# Design review: a nanobody against an Ssb-like OB fold protein

The target is single-stranded DNA binding protein Ssb-like OB fold domain-containing protein.

Target sequence: MKIAELKPGMRRVDVKGKIVDVESPREVQTKFGPGQVASATLQDESGSVKVTLWNENISKVAVNDTVEIQNGYVDSFRGELQLNVGRYGKLAKVE

Starting nanobody, numbered sequentially along the chain: EVQLVESGGGVVQPGGSLRLSCAASGFTDDYRAMYWYRQAAGIERELIASITHLGDAYYVDSVKGRFTISRDNSENTMYLQMNSLRAEDTGLYYCARPGDPYEDDGDPGFYWGQGTLVTVSS

Modelled complex:
Amino acid sequence: MKIAELKPGMRRVDVKGKIVDVESPREVQTKFGPGQVASATLQDESGSVKVTLWNENISKVAVNDTVEIQNGYVDSFRGELQLNVGRYGKLAKVE
Amino acid sequence: EVQLVESGGGVVQPGGSLRLSCAASGFTDDYRAMYWYRQAAGIERELIASITHLGDAYYVDSVKGRFTISRDNSENTMYLQMNSLRAEDTGLYYCARPGDPYEDDGDPGFYWGQGTLVTVSS
Repeated sequence: MKIAELKPGMRRVDVKGKIVDVESPREVQTKFGPGQVASATLQDESGSVKVTLWNENISKVAVNDTVEIQNGYVDSFRGELQLNVGRYGKLAKVE
Repeated sequence: EVQLVESGGGVVQPGGSLRLSCAASGFTDDYRAMYWYRQAAGIERELIASITHLGDAYYVDSVKGRFTISRDNSENTMYLQMNSLRAEDTGLYYCARPGDPYEDDGDPGFYWGQGTLVTVSS
């Protein structure tokens, strides 16, 4: 589906696009110890969206990569739309 | 310790109204959106409405104009006002929101309530 079609609460979304920005990772404390999180910007012909990347997913992307998120979900944090991979989703570099 | 509890379901005639509530507790992050889903028999759960932390609402076409989502952040409670109910609205209504990254391994997915049953029949 197109990025412009994403709405908060959507689940099982499949999105493909280009990574146009990756913010520096930051460490956060989780129930299982420290984890790392970074925000990236994913773009397609319809628009762009922030993607939240956790742990090993951070190293799977670089600026200019074309990636696909399968079975992701959409949330809103502090009023901003966010696309998430989730424990049941997959992130893969396409090209 | 994380809990979502729905209430307000019941049996109602077509054209009637119900107001659902969802009480949330145990979450340490209050800045996330909350969602109402419903599940009719033999169908997967479907999103019907969402509301952001700032009060911005989204509705699917099948309920737009009939349902109103709202939330009270000071009480950690979300509501769904359902008007002009139809037989097709019969189902189990679930409250949902994302988990806290602090409480899980960093990418928690959604937490769900147990659901509240709405039956629209004459």

All structures and effects on binding here are a model's predictions, not measured results.

## 1. Tyr31→Glu

As I read the prediction, Tyr31→Glu in the binder's CDR1 is a non-event for binding. Like tyrosine, glutamate lies against target Phe77 and Arg78 and makes a backbone hydrogen bond with Arg78. It adds a salt bridge to that arginine, but binder Ser50 and Leu54 each lose a contact, which may cancel the benefit. The starting design remains the running best.

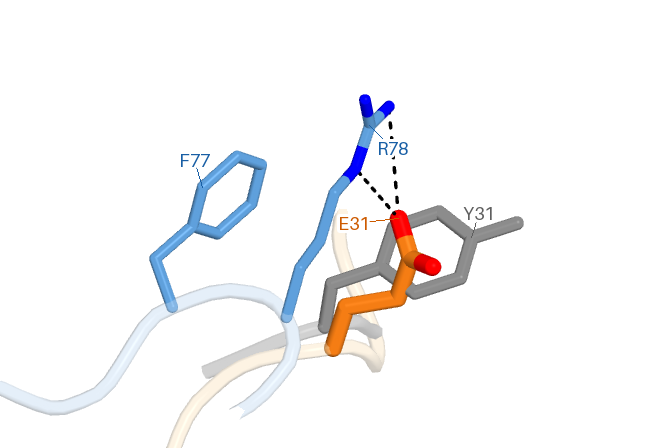
Tyr31→Glu beside target Phe77 and Arg78, with the old side chain gray, the new one orange and target residues blue. Dashes in these pictures mark polar contacts in a single prediction; the discussion ignores those that don't recur across predictions.

## 2. Gly106→Asp

For Gly106→Asp in CDR3, predicted binding to the target is lower. The glycine backbone hydrogen-bonds to target Trp54, whereas the variant cannot be placed reliably on the target. A side chain may disturb this arrangement of the loop, but there are no dependable new contacts to show it. Glycine stays.

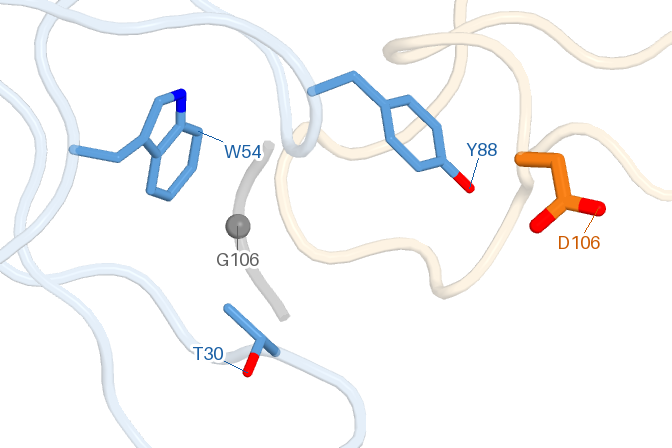
Gly106→Asp laid onto the earlier design's pose, with target Thr30, Trp54 and Tyr88.

## 3. Gly109→Gln

Gly109→Gln in CDR3 leaves modelled binding about unchanged. Glycine only grazes target Tyr73, while glutamine reaches target Arg87. The hydrogen bond to target Tyr73 passes from binder Asp107 to the backbone of binder Pro108, so the loop seems to trade contacts without a net benefit. The swap is not kept.

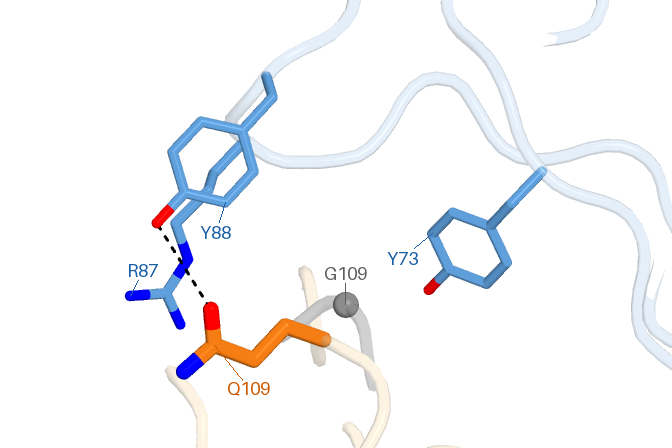
Gly109→Gln with target Tyr73, Arg87 and Tyr88.

## 4. Pro98→Ala

Carrying Pro98→Ala in CDR3, the binder is expected to attach more firmly. Proline rests against target Asp75 and alanine hardly reaches it, but binder Arg32 gains a hydrogen bond to target Gln82. Removing the rigid ring may give that arginine room to settle. This variant becomes the running best.

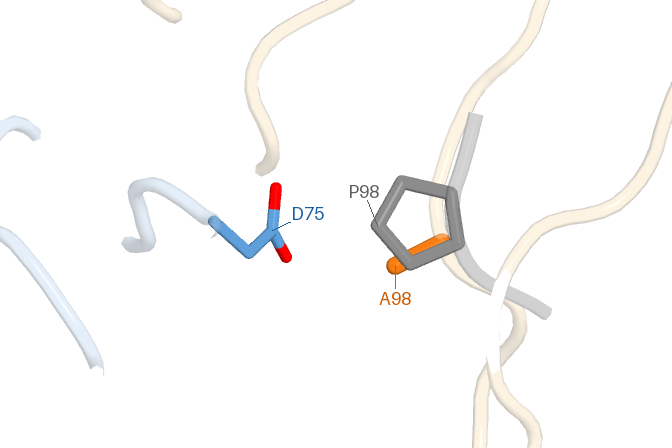
Pro98→Ala beside target Asp75.

## 5. Arg32→Tyr

The Arg32→Tyr variant has far lower predicted affinity than the running best. This CDR1 arginine forms a salt bridge with target Asp75, lies against target Phe77 and hydrogen-bonds to target Gln82. With tyrosine, no reliable binding arrangement emerges. An aromatic ring could in principle suit the phenylalanine, but it has no positive charge for the aspartate, a likely reason for the loss. Arginine stays.

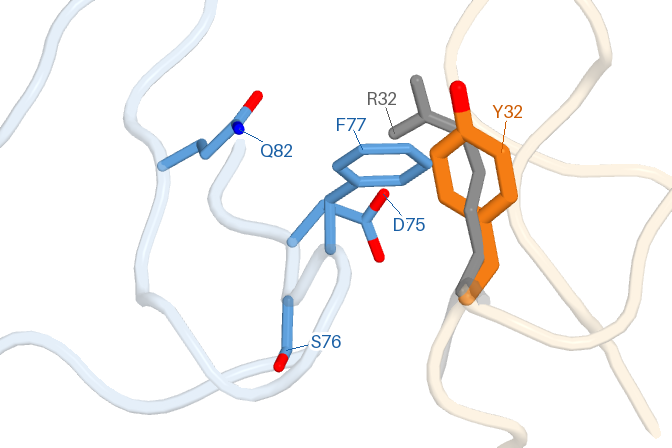
Arg32→Tyr with target Asp75, Ser76, Phe77 and Gln82.

## 6. Glu103→Arg

I read Glu103→Arg in CDR3 as making little difference to predicted binding. Glutamate uses its backbone to hydrogen-bond to target Lys31, while arginine merely brushes target Phe32. Binder Ser50 and Asp105 also lose some packing. Tolerance of a charge reversal suggests that this side chain contributes little in the current design, and the swap is dropped.

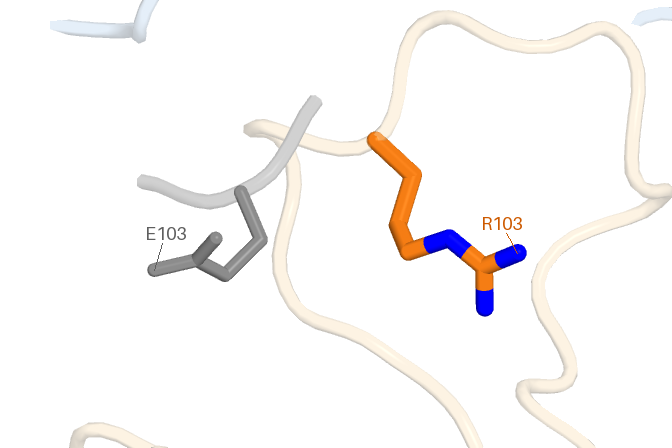
Glu103→Arg with the old binder laid onto the new pose and no target residue near enough to draw.

## 7. Arg32→Leu

For Arg32→Leu in CDR1, computed binding is far lower. Leucine can supply neither the salt bridge to target Asp75 nor the side-chain hydrogen bond to target Gln82, and the variant finds no convincing position on the target. Taken with the tyrosine result, this suggests that hydrophobic bulk cannot replace arginine's long reach and charged tip. The running best keeps Arg32.

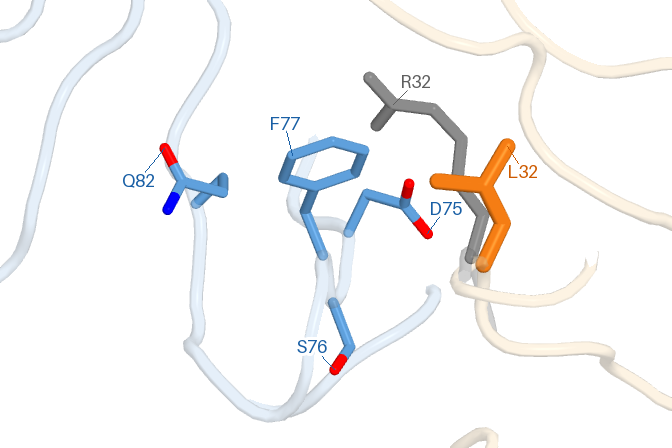
Arg32→Leu with target Asp75, Ser76, Phe77 and Gln82.

## 8. Gly106→Asn

Gly106→Asn in CDR3 leaves predicted binding essentially where it is. In the running best, this glycine only skims target Thr30 and Trp54, and asparagine finds no lasting partner. Binder Tyr102 and Gly109 lose backbone hydrogen bonds, and binder Asp105 leaves target Phe32. The contacts do not explain why those losses cost so little. The swap is not adopted.

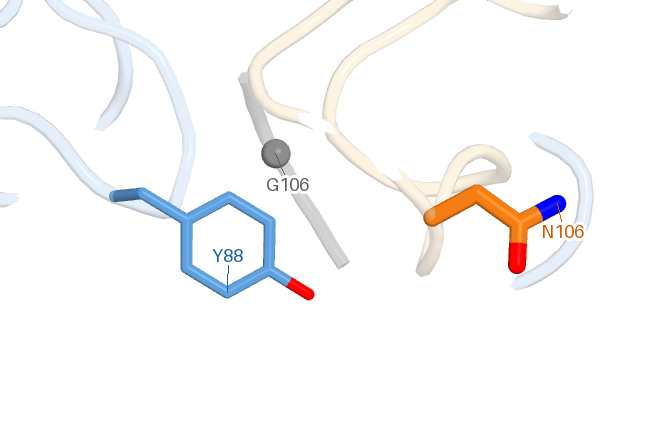
Gly106→Asn near target Tyr88, with the old binder laid onto the new pose.

## 9. Leu54→Ala

With Leu54→Ala in CDR2, the binder is predicted to hold the target less firmly. Leucine sits against Gly79 in a target loop, and alanine appears too short to maintain contact. Binder Tyr35 gains a hydrogen bond to the backbone of target Ser76, but binder Ser50 and Asp105 lose packing. Leucine stays, its value probably lying in covering the backbone that a glycine leaves exposed.

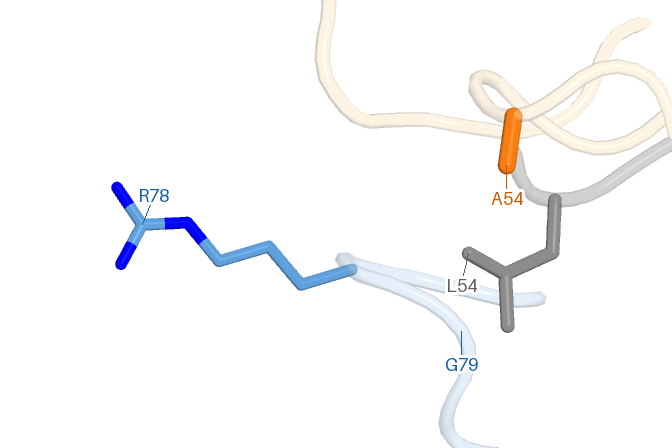
Leu54→Ala beside target Arg78 and Gly79.

## 10. Gly109→Asp

The Gly109→Asp variant is similar to the running best in modelled affinity. The backbone hydrogen bond from this CDR3 glycine to target Tyr73 gives way to glancing contact with target Tyr73 and Tyr88, and binder Ala33 eases off target Ser76. As with glutamine, the position seems to accept a side chain without profiting from it, so glycine is retained.

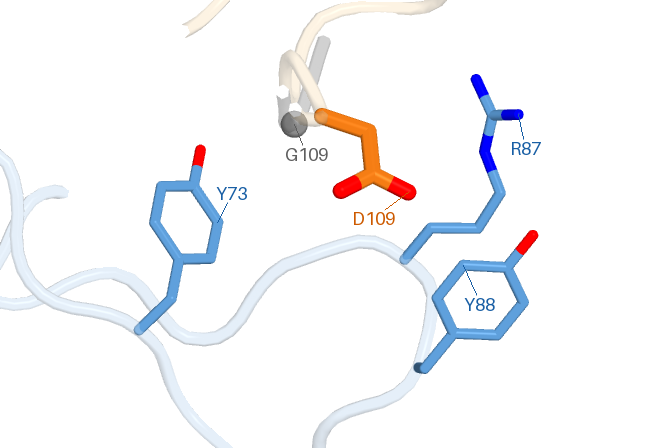
Gly109→Asp with target Tyr73, Arg87 and Tyr88.

## 11. Asp29→Gly

The way I see it, Asp29→Gly in CDR1 is neutral for predicted binding. Aspartate only just reaches target Phe77, glycine makes no consistent contact, and the rest of the interface is unaffected. The position probably lies too near the rim to matter much. The running best stands.

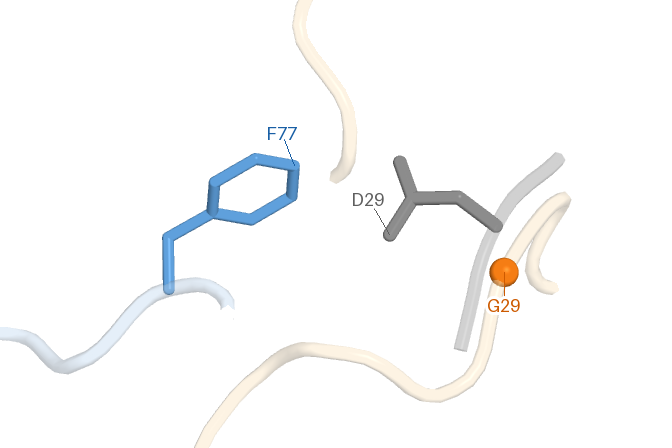
Asp29→Gly beside target Phe77.

## 12. Asp104→Asn

For Asp104→Asn in CDR3, computed binding is steady. Aspartate makes a salt bridge with target Arg87 and a backbone hydrogen bond to target Thr30. The similarly sized but neutral asparagine loses both and only grazes target Phe32, while binder Gly109 loses its bond to target Tyr73. The salt bridge appears dispensable, perhaps because water competes well for both charges. The swap is not carried forward.

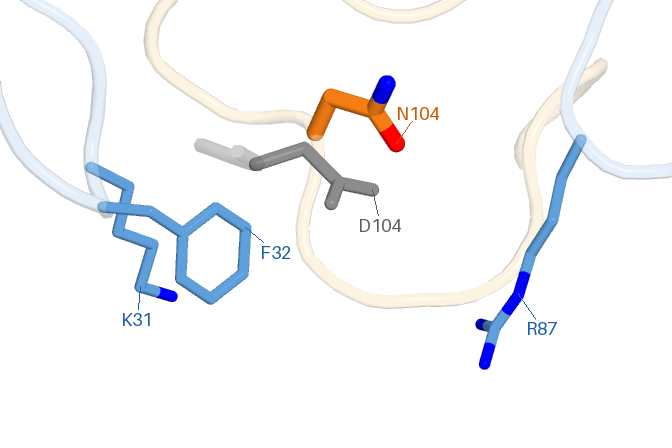
Asp104→Asn with target Lys31, Phe32 and Arg87.

## 13. Phe110→Leu

Phe110→Leu in CDR3 leaves expected binding about the same. The phenyl ring spans target Gly9, Arg11 and Tyr73, and the smaller leucine keeps only the arginine contact. Binder Leu47 meanwhile comes to rest on target Met10, which may compensate. An aromatic ring does not seem essential here, though the running best keeps it.

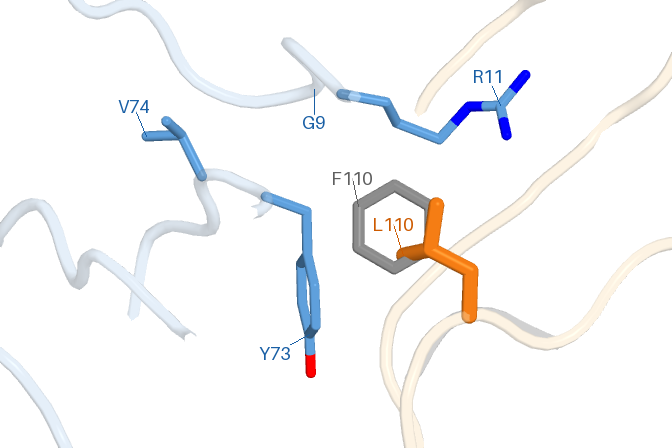
Phe110→Leu with target Gly9, Arg11, Tyr73 and Val74.

## 14. Asp107→Ile

Carrying Asp107→Ile in CDR3, the binder is predicted to attach less firmly. Aspartate nestles against target Trp54 and hydrogen-bonds to target Tyr73 and the backbone of target Gly86. Isoleucine holds no stable contact, and binder Gly109 also loses its bond to that tyrosine. Despite its aromatic residues, this patch seems to need a hydrogen-bond acceptor, which a hydrocarbon side chain cannot provide. Aspartate stays.

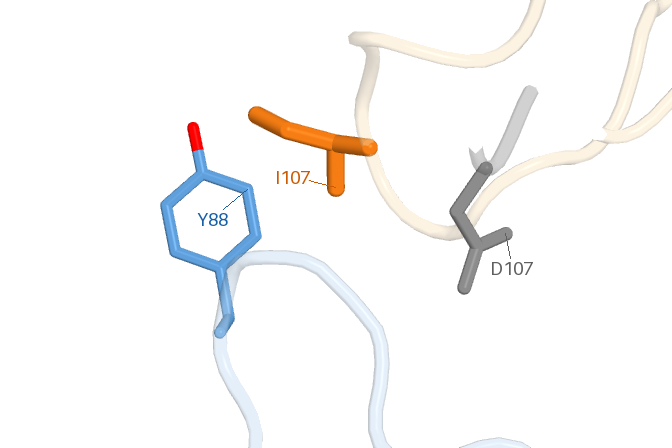
Asp107→Ile near target Tyr88, with the old binder laid onto the new pose.

## 15. Gly106→Asp

Made this time in the Ala98 binder, Gly106→Asp gives a predicted affinity similar to that of the running best. Faint contacts with target Thr30 and Trp54 are exchanged for one with target Arg87, and binder Gly109 loses its bond to target Tyr73.

The same swap is harmful in the starting design, where the glycine backbone hydrogen-bonds to target Trp54. That bond is already absent from the running best, so aspartate, like asparagine, may have less to disrupt. Glycine is again retained.

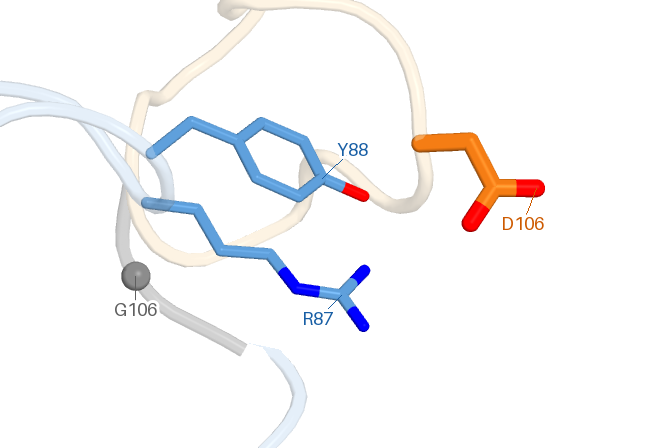
Gly106→Asp near target Arg87 and Tyr88, with the old binder laid onto the new pose.

## 16. Asp104→Ala

To my eye, Asp104→Ala in CDR3 is a large gain for predicted binding. Alanine gives up the salt bridge with target Arg87 and the backbone bond to target Thr30, only brushing target Thr30 and Phe32. Its neighbours do more: binder Tyr102 settles against target Thr30 and Lys31, and binder Glu103 forms a salt bridge with that lysine.

Removing the charge is unlikely to be the whole reason, since asparagine does that without benefit. A small nonpolar side chain may let CDR3 fit this target loop more closely. The new running best carries Ala98 and Ala104.

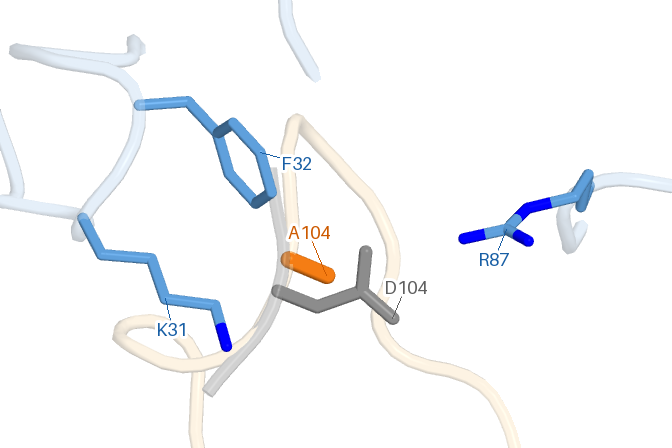
Asp104→Ala with target Lys31, Phe32 and Arg87.

## 17. Ala33→Gly

Ala33→Gly in CDR1 strengthens modelled binding. Glycine keeps the backbone hydrogen bond with target Ser76 but loses alanine's packing against it. Binder Thr52 now meets that serine, while binder Leu54 reaches target Arg78 and binder Leu47 reaches target Met10. Removing the methyl group may let the surrounding surface draw closer. The swap joins Ala98 and Ala104 in the running best.

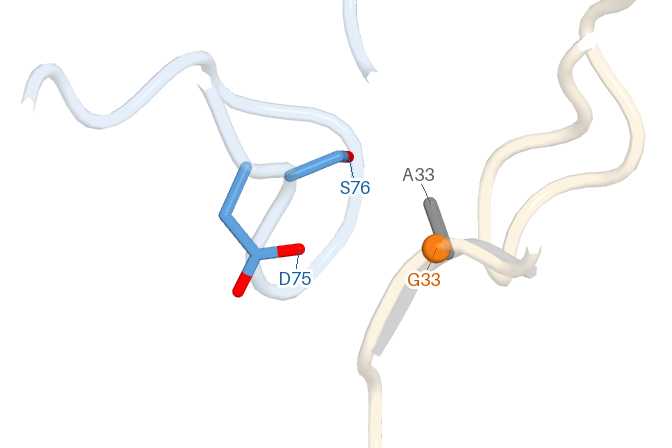
Ala33→Gly beside target Asp75 and Ser76.

## 18. Thr52→His

With Thr52→His in CDR2, the binder is expected to attach less firmly. Threonine fits against target Ser76, whereas histidine lies on target Gly79, and binder Leu54 loses its hold on both target Arg78 and Gly79. The larger ring appears to displace the leucine, in keeping with the cost of shortening that residue. Threonine stays.

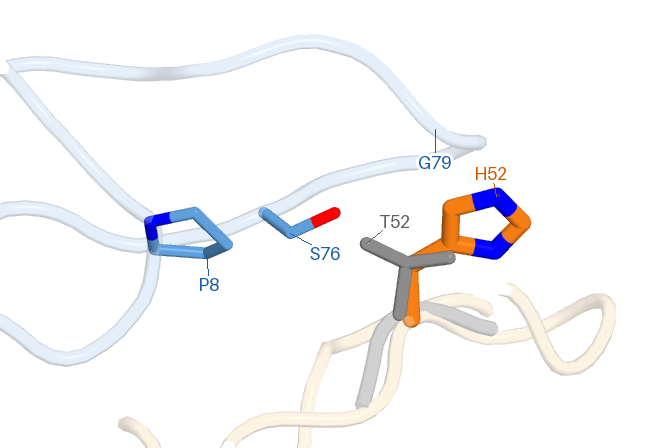
Thr52→His with target Pro8, Ser76 and Gly79.

## The best design

The best design combines Pro98→Ala, Asp104→Ala and Ala33→Gly, and is predicted to bind far better than the starting nanobody, with a confidently modelled interface.

Final sequence: EVQLVESGGGVVQPGGSLRLSCAASGFTDDYRGMYWYRQAAGIERELIASITHLGDAYYVDSVKGRFTISRDNSENTMYLQMNSLRAEDTGLYYCARAGDPYEADGDPGFYWGQGTLVTVSS

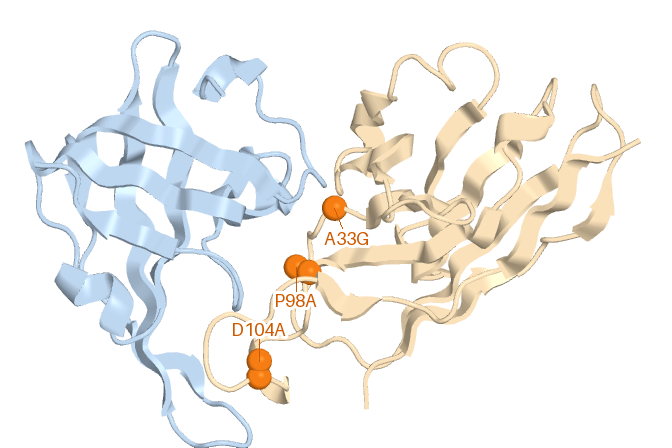
The whole final complex, with the target pale blue, the binder pale orange and the side chains that differ from the start as orange spheres.

## What this target wants from a binder

The predictions most clearly favor arginine at binder position 32, where it engages target Asp75, Phe77 and Gln82. They also favor aspartate at binder 107, accepting hydrogen bonds from target Tyr73 and Gly86, and a side chain with leucine's reach at binder 54, covering target Arg78 and Gly79. Binder Tyr35, Tyr37, Glu44, Leu47, Ser50, Tyr58 and Trp112 meet the target stretch from Lys7 to Arg12, but no variant tests them.

Around these anchors, the predictions favor small binder residues: glycine at 33, threonine at 52, and alanine at 98 and especially 104. Each retained swap gives up contact of its own while other binder residues gain some. Binder positions 29, 31, 103, 109 and 110 tolerate the swaps tried, although Glu103 is tested only before it gains its salt bridge with target Lys31. Tolerance at binder 106 depends on the surrounding design.

The binder changes to avoid, by these predictions, are uncharged bulk at 32, a hydrophobic replacement at 107, a shortened side chain at 54 and a bulky ring at 52. A salt bridge alone is a poor guide, since adding one at binder 31 brings no predicted benefit and the largest gain comes with giving one up at binder 104.